# Nanobody design against a DUF655 domain-containing protein

Target, a DUF655 domain-containing protein: MSDTESGDDGEPAVVLDFLPHGKSEDDRPQYQKQPLAYAMGTEDFRLYEIVVGEETDVTFGDRIDVHSTDFDRVSVVEYDDLPSGAQSELDYAVEDLVEAEAGRFVDFYNEAQPITLRLHQLNLLPGIGKKLRNSILDERKRKPFESFEELEERVSGLHNPKEVLVERILEELSEDDLKYSRFVRREDQS

Starting nanobody, numbered sequentially along the chain: QVQLVETGGGLVQPGGSLRLSCTASGFKFKHRTMNWVRQAPGKGLEWLSGITGIGGSTYYADSVKGRFTISRDNAKNTLYLQMNSLQPDDTAVYFCARERRQEDDEIEFYWGQGTQVTVSS

In silico complex, binder last:
Amino acid sequence: MSDTESGDDGEPAVVLDFLPHGKSEDDRPQYQKQPLAYAMGTEDFRLYEIVVGEETDVTFGDRIDVHSTDFDRVSVVEYDDLPSGAQSELDYAVEDLVEAEAGRFVDFYNEAQPITLRLHQLNLLPGIGKKLRNSILDERKRKPFESFEELEERVSGLHNPKEVLVERILEELSEDDLKYSRFVRREDQS
Amino acid sequence: QVQLVETGGGLVQPGGSLRLSCTASGFKFKHRTMNWVRQAPGKGLEWLSGITGIGGSTYYADSVKGRFTISRDNAKNTLYLQMNSLQPDDTAVYFCARERRQEDDEIEFYWGQGTQVTVSS
């Protein structure tokens, strides 16, 4: 009986690339090719290929709702399915998102949990081994971190914690053999 | 398979300069932090420098700060180390290194075969 509707809770994404004439390797006549957009979900980093309606105006960098009725088809895709332009823009899109939503990503450091007896979510980040992980855990116990700058100041040996997160997210996006995916939600995760 | 191949070593006089290169394959180079380490005769491994993937932030051990410059060309999958003001105690085998994917809280690396640098008059 719970009737919860979230009218503004679409599936937000940022456009990485727009191909108004479809893919260049598609050898069909131009009138048979539909405009394509490629996007990254801002909540779960899922990658999308979107068949855009002919009258829809979409530009790279746009924030969109993946479920918009203006889109003819939306498919979840993998990193290697992206055109090279979209792959390049993905790097900037991840950096920009982590910067724009810094509080959310600083809170990863505040809230990260153990995975196994010898592995912690913090250890998934490049350059973070046992000693640095323990330093982060000790400092966050004293006071939660409020910014990347504070994190870097308070944790000796942790350099550019924003870039560290960006590197991990990009690894999760581009590598398909990772045992743990903390940030990127893959198609087959239920 | 991850492969790292170092080149550019050689014999150089004290005060001289040398540029090392490391060609990488088997992974998406532009997304990974890369490192230079060295091993002097009879010594253990010494970390020298690191550079992040997309952001390009650089880090240096105190022993080489100001003399060595790490850089990368992501289009060529190549890591560089520019070494200036070389002295005899810089004599070592120099290795290009990338972190292995962690399965516990210990950091492990993939290494190249190394390139010899000898600083001698």

All structures and binding effects here are computed predictions, not experimental measurements.

## CDR1 and CDR2 against the acidic helices

Round 1 tries K30R in CDR1, where the binder's lysine forms a salt bridge with target D91. Taken alone, K30R is predicted to bind about as tightly as the parent sequence, meaning the best design so far. Arginine keeps the bridge and adds a hydrogen bond to target Y79, so either positive side chain seems to serve. The parent retains K30.

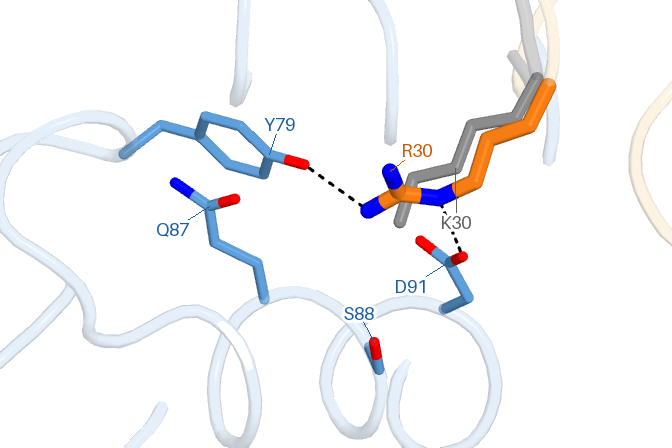
K30R beside target Y79, Q87, S88 and D91, with the old side chain gray, the new one orange and target residues blue. Dashes in these pictures mark polar contacts in a single prediction; the text follows the consensus of the predictions, so the two can differ.

Round 2 tries I54E/E103L. Binder I54 rests against target D91, E95 and L170, while E103 only grazes target L119. Predicted affinity after these replacements is reduced, and both are dropped. E54 packs on target E95, V166 and L170, L103 makes little contact, and binder K28 loses its hydrogen bond to the target S174 backbone. Repulsion between E54 and target E95 is a plausible cause, though it is not isolated.

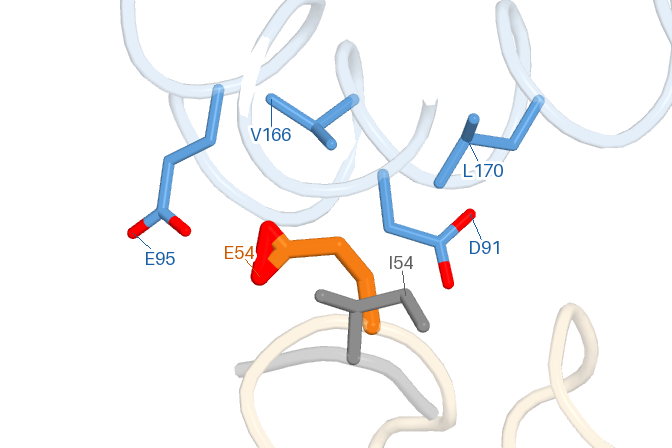
I54E among target D91, E95, V166 and L170.

Round 3 combines H31A/I54Y. Binder H31 packs against target Y79 and, like I54, L170, and it hydrogen bonds to target D91 and S174. Introducing the pair is expected to lower binding, so the parent stands. A31 merely brushes target E167, while Y54 lies against target E95, E163 and V166. Losing the histidine's contacts may be the cost, but the altered packing at 54 could contribute.

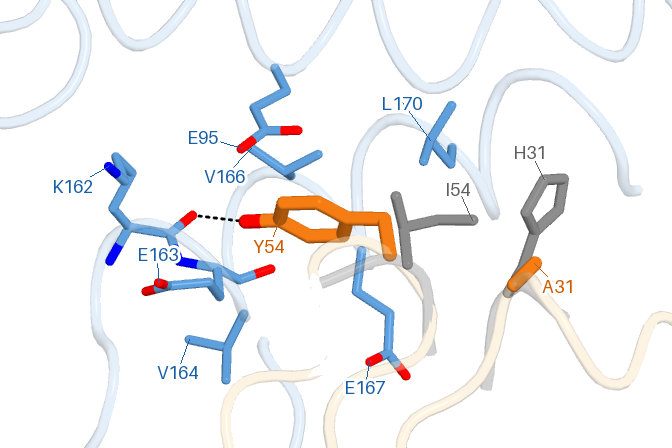
I54Y and H31A with nearby target residues, including E95, E163, V166, E167 and L170.

## CDR3 against the target's loops

Round 4 makes D104G, replacing a binder aspartate at the fringe of target R118, L119 and N123. Once it is made, the modelled binder grips about as tightly as the parent sequence, which stays unchanged. Glycine remains in faint contact with target R118 and L119, suggesting that the side chain contributes little here.

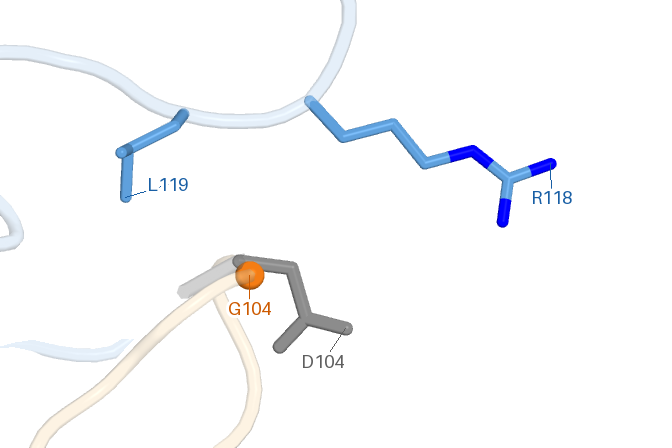
D104G near target R118 and L119.

Round 5, E103D, shortens the binder side chain that grazes target L119. With E103D in place, predicted binding is about the same, and the replacement is not kept. D103 gains a salt bridge with target K179. Such a bridge may be worth little at the edge of an interface, where water competes for both charges.

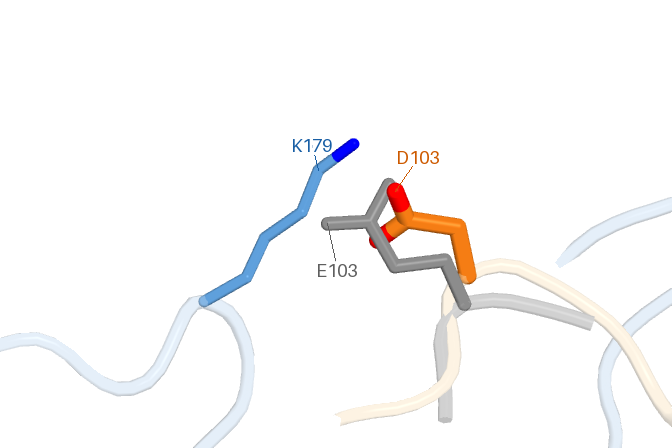
E103D beside target K179.

Round 6 tries D104E/D105T. Unlike its peripheral neighbor, binder D105 makes backbone-to-backbone hydrogen bonds with target R118 and K130, packs against K130 and R133, and forms a salt bridge with R133. Taken together, the replacements are predicted to bind less tightly and are set aside. T105 keeps only the K130 packing, and E104 stays marginal. Binder R101 also loses target D177 and L178 and nears the like-charged R168, although binder E103 gains target K179. The loss of D105's polar contacts is the likeliest explanation.

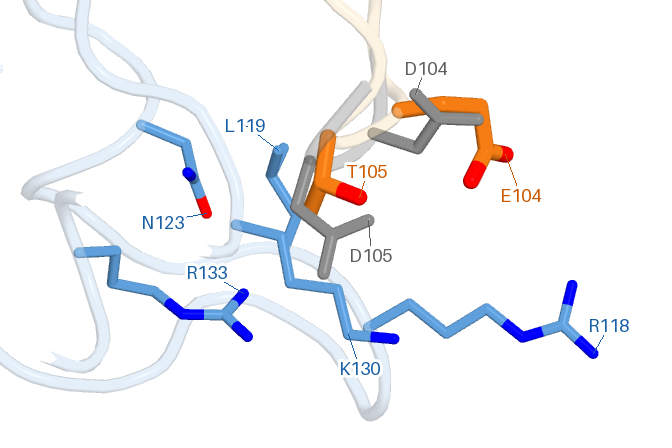
D105T and D104E with target R118, L119, N123, K130 and R133.

Round 7 pairs E103S/I107H. Binder E103 has little contact, whereas I107 lies on target G127, I128 and G129. Computed affinity after the pair is sharply reduced, and neither is kept. S103 still only grazes target L119, H107 finds no stable partner, and contacts shift across all the CDRs. Glycines leave the target's backbone exposed, and a nonpolar side chain probably covers this surface better than histidine does.

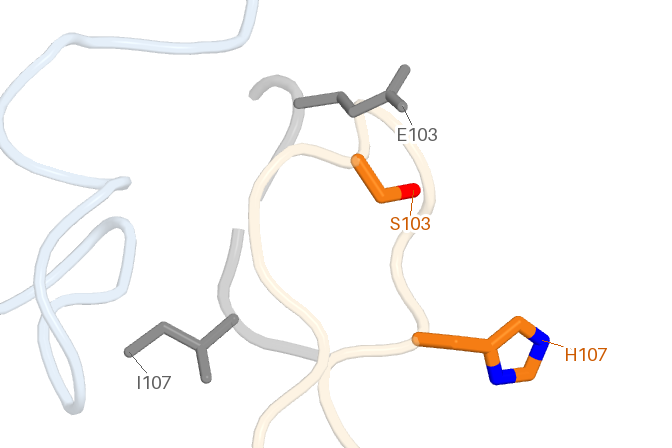
I107H and E103S, with the old binder superimposed on the new pose.

## CDR1 and CDR3 around target E171 and S174

Round 8 tries R32N/Q102L. Binder R32 forms a salt bridge with target E171, and Q102 hydrogen bonds to the backbone of target I128. Introducing both is predicted to lower binding greatly, so the parent stands. The variant cannot be placed reliably on the target, leaving its contacts unknown. Asparagine lacks the charge and leucine the polar side chain, so either could be responsible.

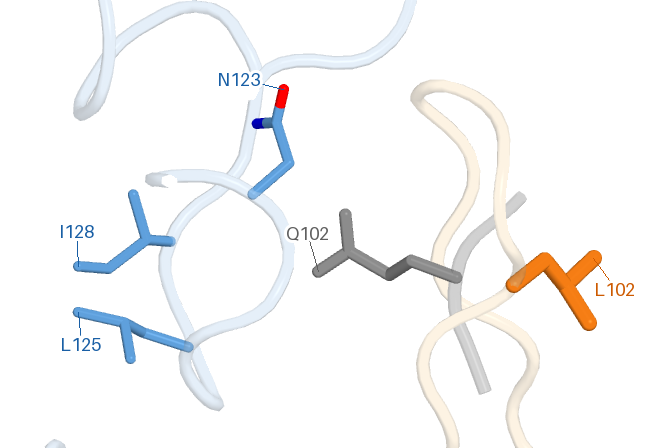
Q102L with target N123, L125 and I128.

Round 9 uses R32T to change only that salt-bridging arginine. Once it is made, the binder is expected to grip far more loosely, and R32 stays. Again no trustworthy pose emerges. A replacement at 32 is thus enough for a large predicted loss, probably because the acidic helix carrying target E171 favors a positive partner.

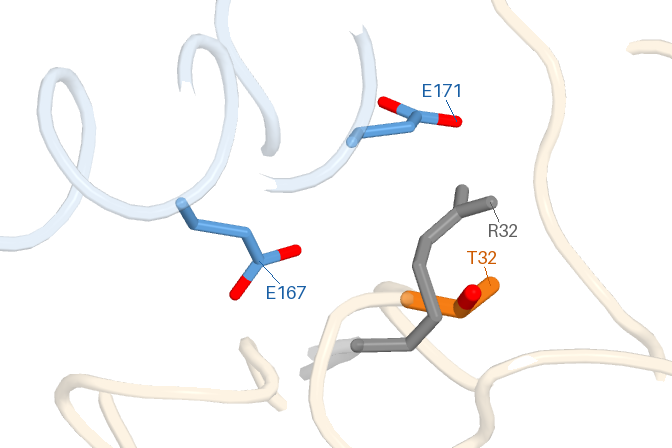
R32T near target E167 and E171.

Round 10 makes K28F. The binder's lysine packs against target Y79 and S174, pairs with D80 and hydrogen bonds to the S174 backbone. On its own, K28F is predicted to bind far less tightly than the parent sequence and is discarded. Its binding mode is uncertain, but a bulky nonpolar ring may suit this polar site poorly.

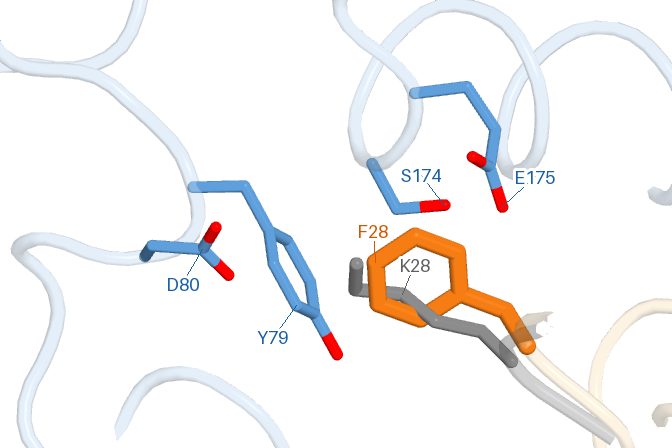
K28F, superimposed on the earlier design's pose, with target Y79, D80, S174 and E175.

Round 11 tries K28L/E99F, changing the same lysine along with a binder glutamate that rests on target P126 and hydrogen bonds to the G127 backbone. Predicted affinity is greatly reduced, and the parent is retained. There is no dependable structure to explain this. Both replacements put hydrophobic groups where polar bonds stood, and their effects cannot be separated.

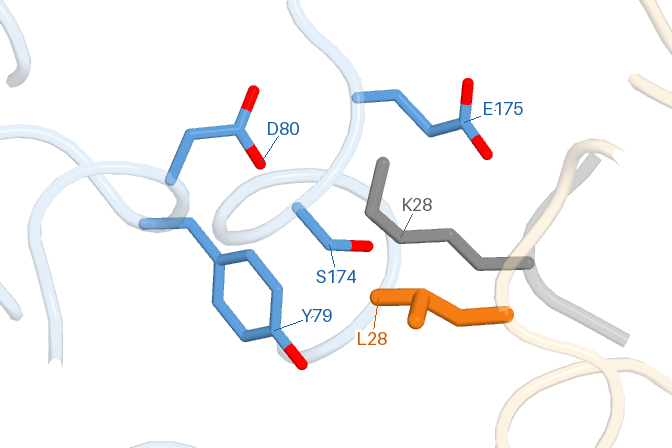
K28L with target Y79, D80, S174 and E175.

Round 12, R32G, removes the binder side chain that pairs with target E171. Introducing it is expected to lower binding steeply, so it is not kept. The pose is again unresolved. Glycine may loosen CDR1, but the similar result with threonine points to the missing arginine as the common cause.

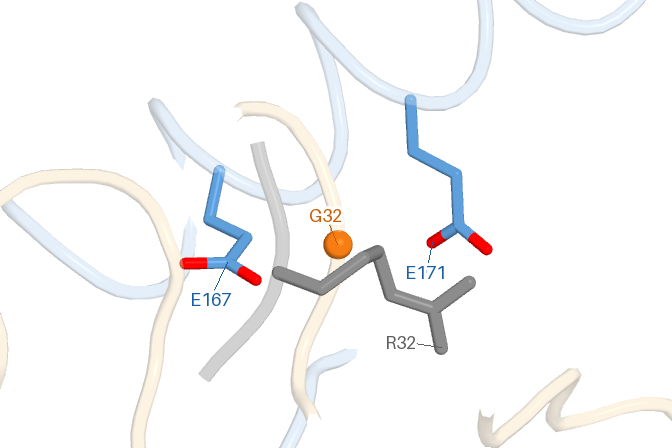
R32G near target E167 and E171.

Round 13 combines K28T/G55Y. Binder K28 contacts target Y79, D80 and S174, while in CDR2 the backbone of G55 hydrogen bonds to target E163. With K28T/G55Y in place, predicted binding is stronger, and this variant becomes the parent sequence.

T28 gives up the D80 bridge but stays against target S174, and its backbone bonds to target E175. Y55 packs across target E95, E163 and V166. Binder H31, R32 and E103 also gain contacts with target L170, E171 and K179, respectively. The tyrosine plausibly covers unused helix surface while the small, polar threonine fits its site, but neither can be credited alone.

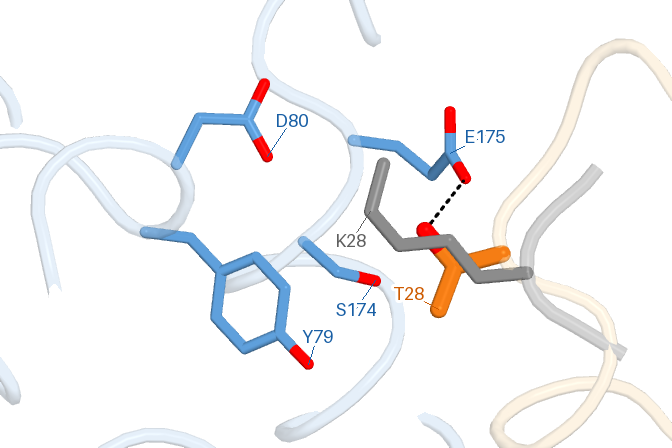
K28T with target Y79, D80, S174 and E175.

Round 14 tries H31Y/D104Q on the new parent. Binder H31 now packs against target Y79, L170 and S174 and hydrogen bonds to D91, S174 and the L170 backbone, while D104 skims target R118 and L119. Once both replacements are made, the modelled grip is looser, and they are dropped. Y31 still packs in the site but trades the histidine's hydrogen bonds for one to target Y79, and Q104 stays peripheral. This suggests that ring packing cannot substitute for histidine's polar contacts.

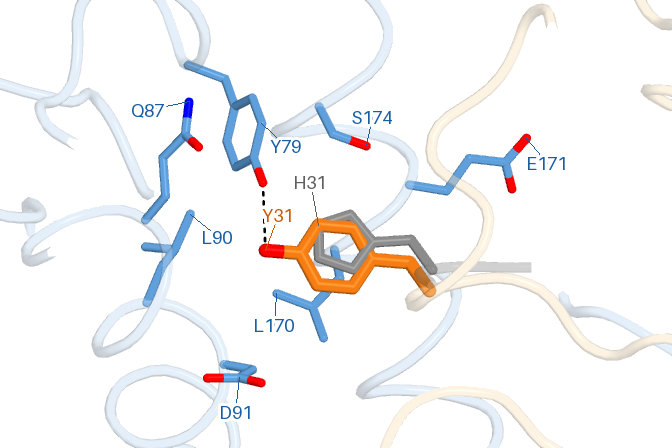
H31Y among target Y79, Q87, L90, D91, L170, E171 and S174.

## CDR3 and CDR2 around target L124 and E167

Round 15 makes Q102E. In the current parent, this binder glutamine packs against target N123 and hydrogen bonds to the backbones of N123 and L124. Taken alone, Q102E is predicted to bind more tightly, and it joins the parent sequence.

E102 itself only brushes target L119. Neighboring binder R101 gains a hydrogen bond to the target L124 backbone and packing on P126, though it also approaches the positive target R168. The benefit may come from this rearrangement or from added negative charge near basic target residues, but the contacts do not settle it.

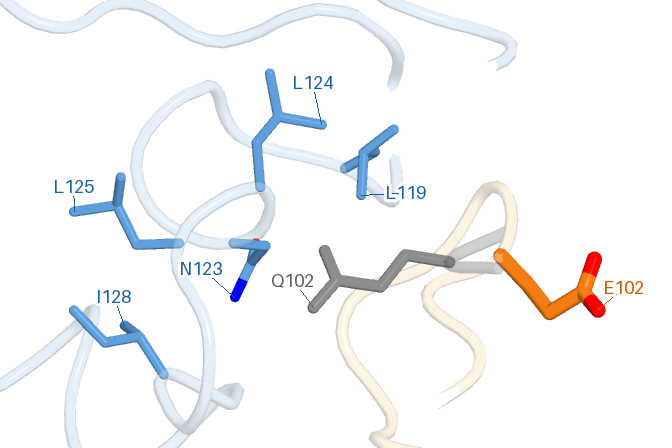
Q102E with target L119, N123, L124, L125 and I128.

Round 16 tries G53R/R101K. The backbone of binder G53 hydrogen bonds to target E167, while R101 engages target L124, L125 and P126 and forms a salt bridge with E171. Computed affinity after the pair is greatly reduced, so the parent stands. R53 gains salt bridges with target E95 and E163, but binder I54 loses its packing on target E95 and L170, and K101 lacks the E171 bridge. Crowding in CDR2, the shorter reach of lysine, or both may outweigh the new charge pairs.

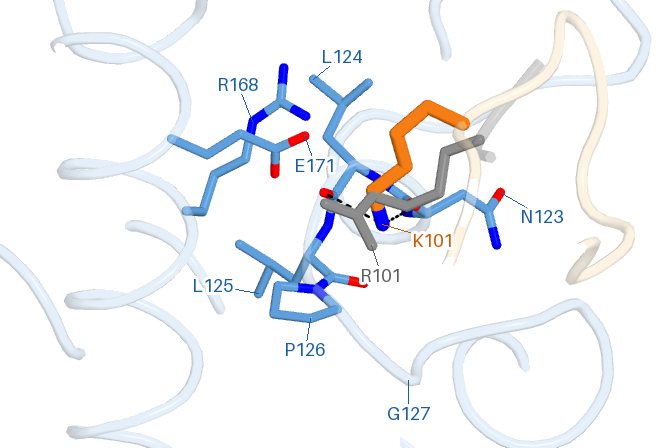
R101K beside target N123 through G127, R168 and E171.

Round 17 tries E103K/D105N. Binder E103 pairs with target K179, and D105 with target R133. Introducing these replacements is predicted to lower binding, and neither is kept. K103 has no lasting contact, and N105 preserves the backbone bonds to target R118 and K130 but loses R133. Binder E99 also leaves target P126. Removing negative charge opposite these basic residues is a likely cause, though each position's share is unknown.

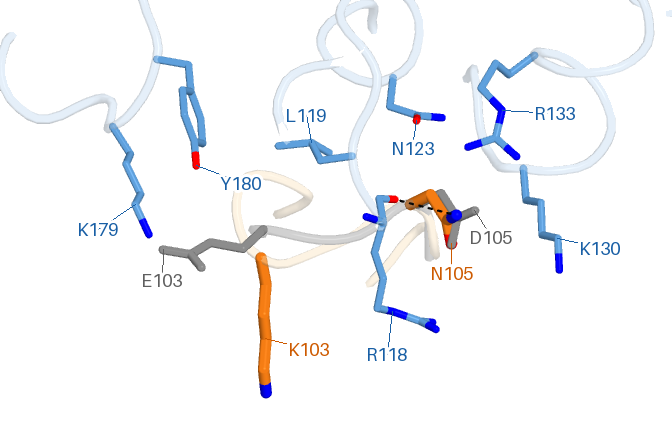
D105N and E103K with nearby target residues, including R118, K130, R133 and K179.

## The whole interface

The best design overall carries K28T/G55Y/Q102E. It has a confidently modelled interface and is predicted to bind far better than the starting nanobody.

Final sequence: QVQLVETGGGLVQPGGSLRLSCTASGFTFKHRTMNWVRQAPGKGLEWLSGITGIYGSTYYADSVKGRFTISRDNAKNTLYLQMNSLQPDDTAVYFCARERREEDDEIEFYWGQGTQVTVSS

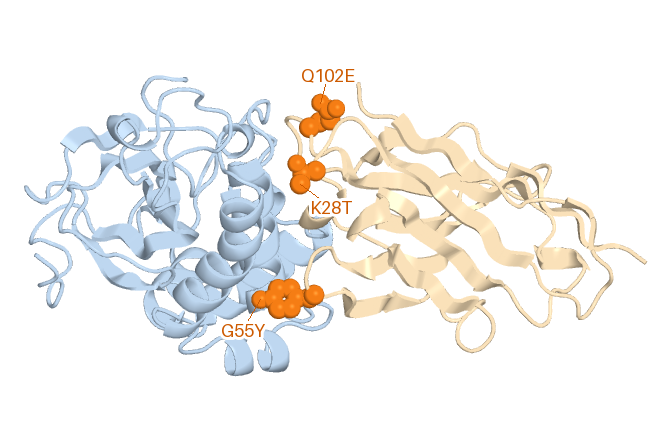
The final complex, with the target pale blue, the binder pale orange and the side chains changed by K28T/G55Y/Q102E as orange spheres.

Against the target's acidic helices, the predictions favor histidine at binder position 31, hydrogen bonding to target D91 and S174, and arginines at 32 and 101, paired with target E171. Either lysine or arginine serves at 30. Small, polar T28 is favored together with aromatic Y55, which extends the packing beside I54. Binder T33, S57 and Y59 add hydrogen bonds but are untested.

Against the target's loops and nearby basic residues, the predictions favor an acidic stretch of CDR3, especially E102 and the D105 that pairs with target R133, followed by nonpolar I107 over target G127 to G129. Binder E99 bonds to the backbone of that same loop. Positions 103 and 104 appear more tolerant, accepting aspartate and glycine, respectively.

The clearest things to avoid are losing binder R32 and placing a bulky hydrophobic ring at 28. Paired replacements argue more tentatively against an acid at 54, a large residue at 53, histidine at 107, and giving up H31, R101 or the charge of D105. An added salt bridge does not by itself ensure better predicted binding, particularly when existing packing is lost.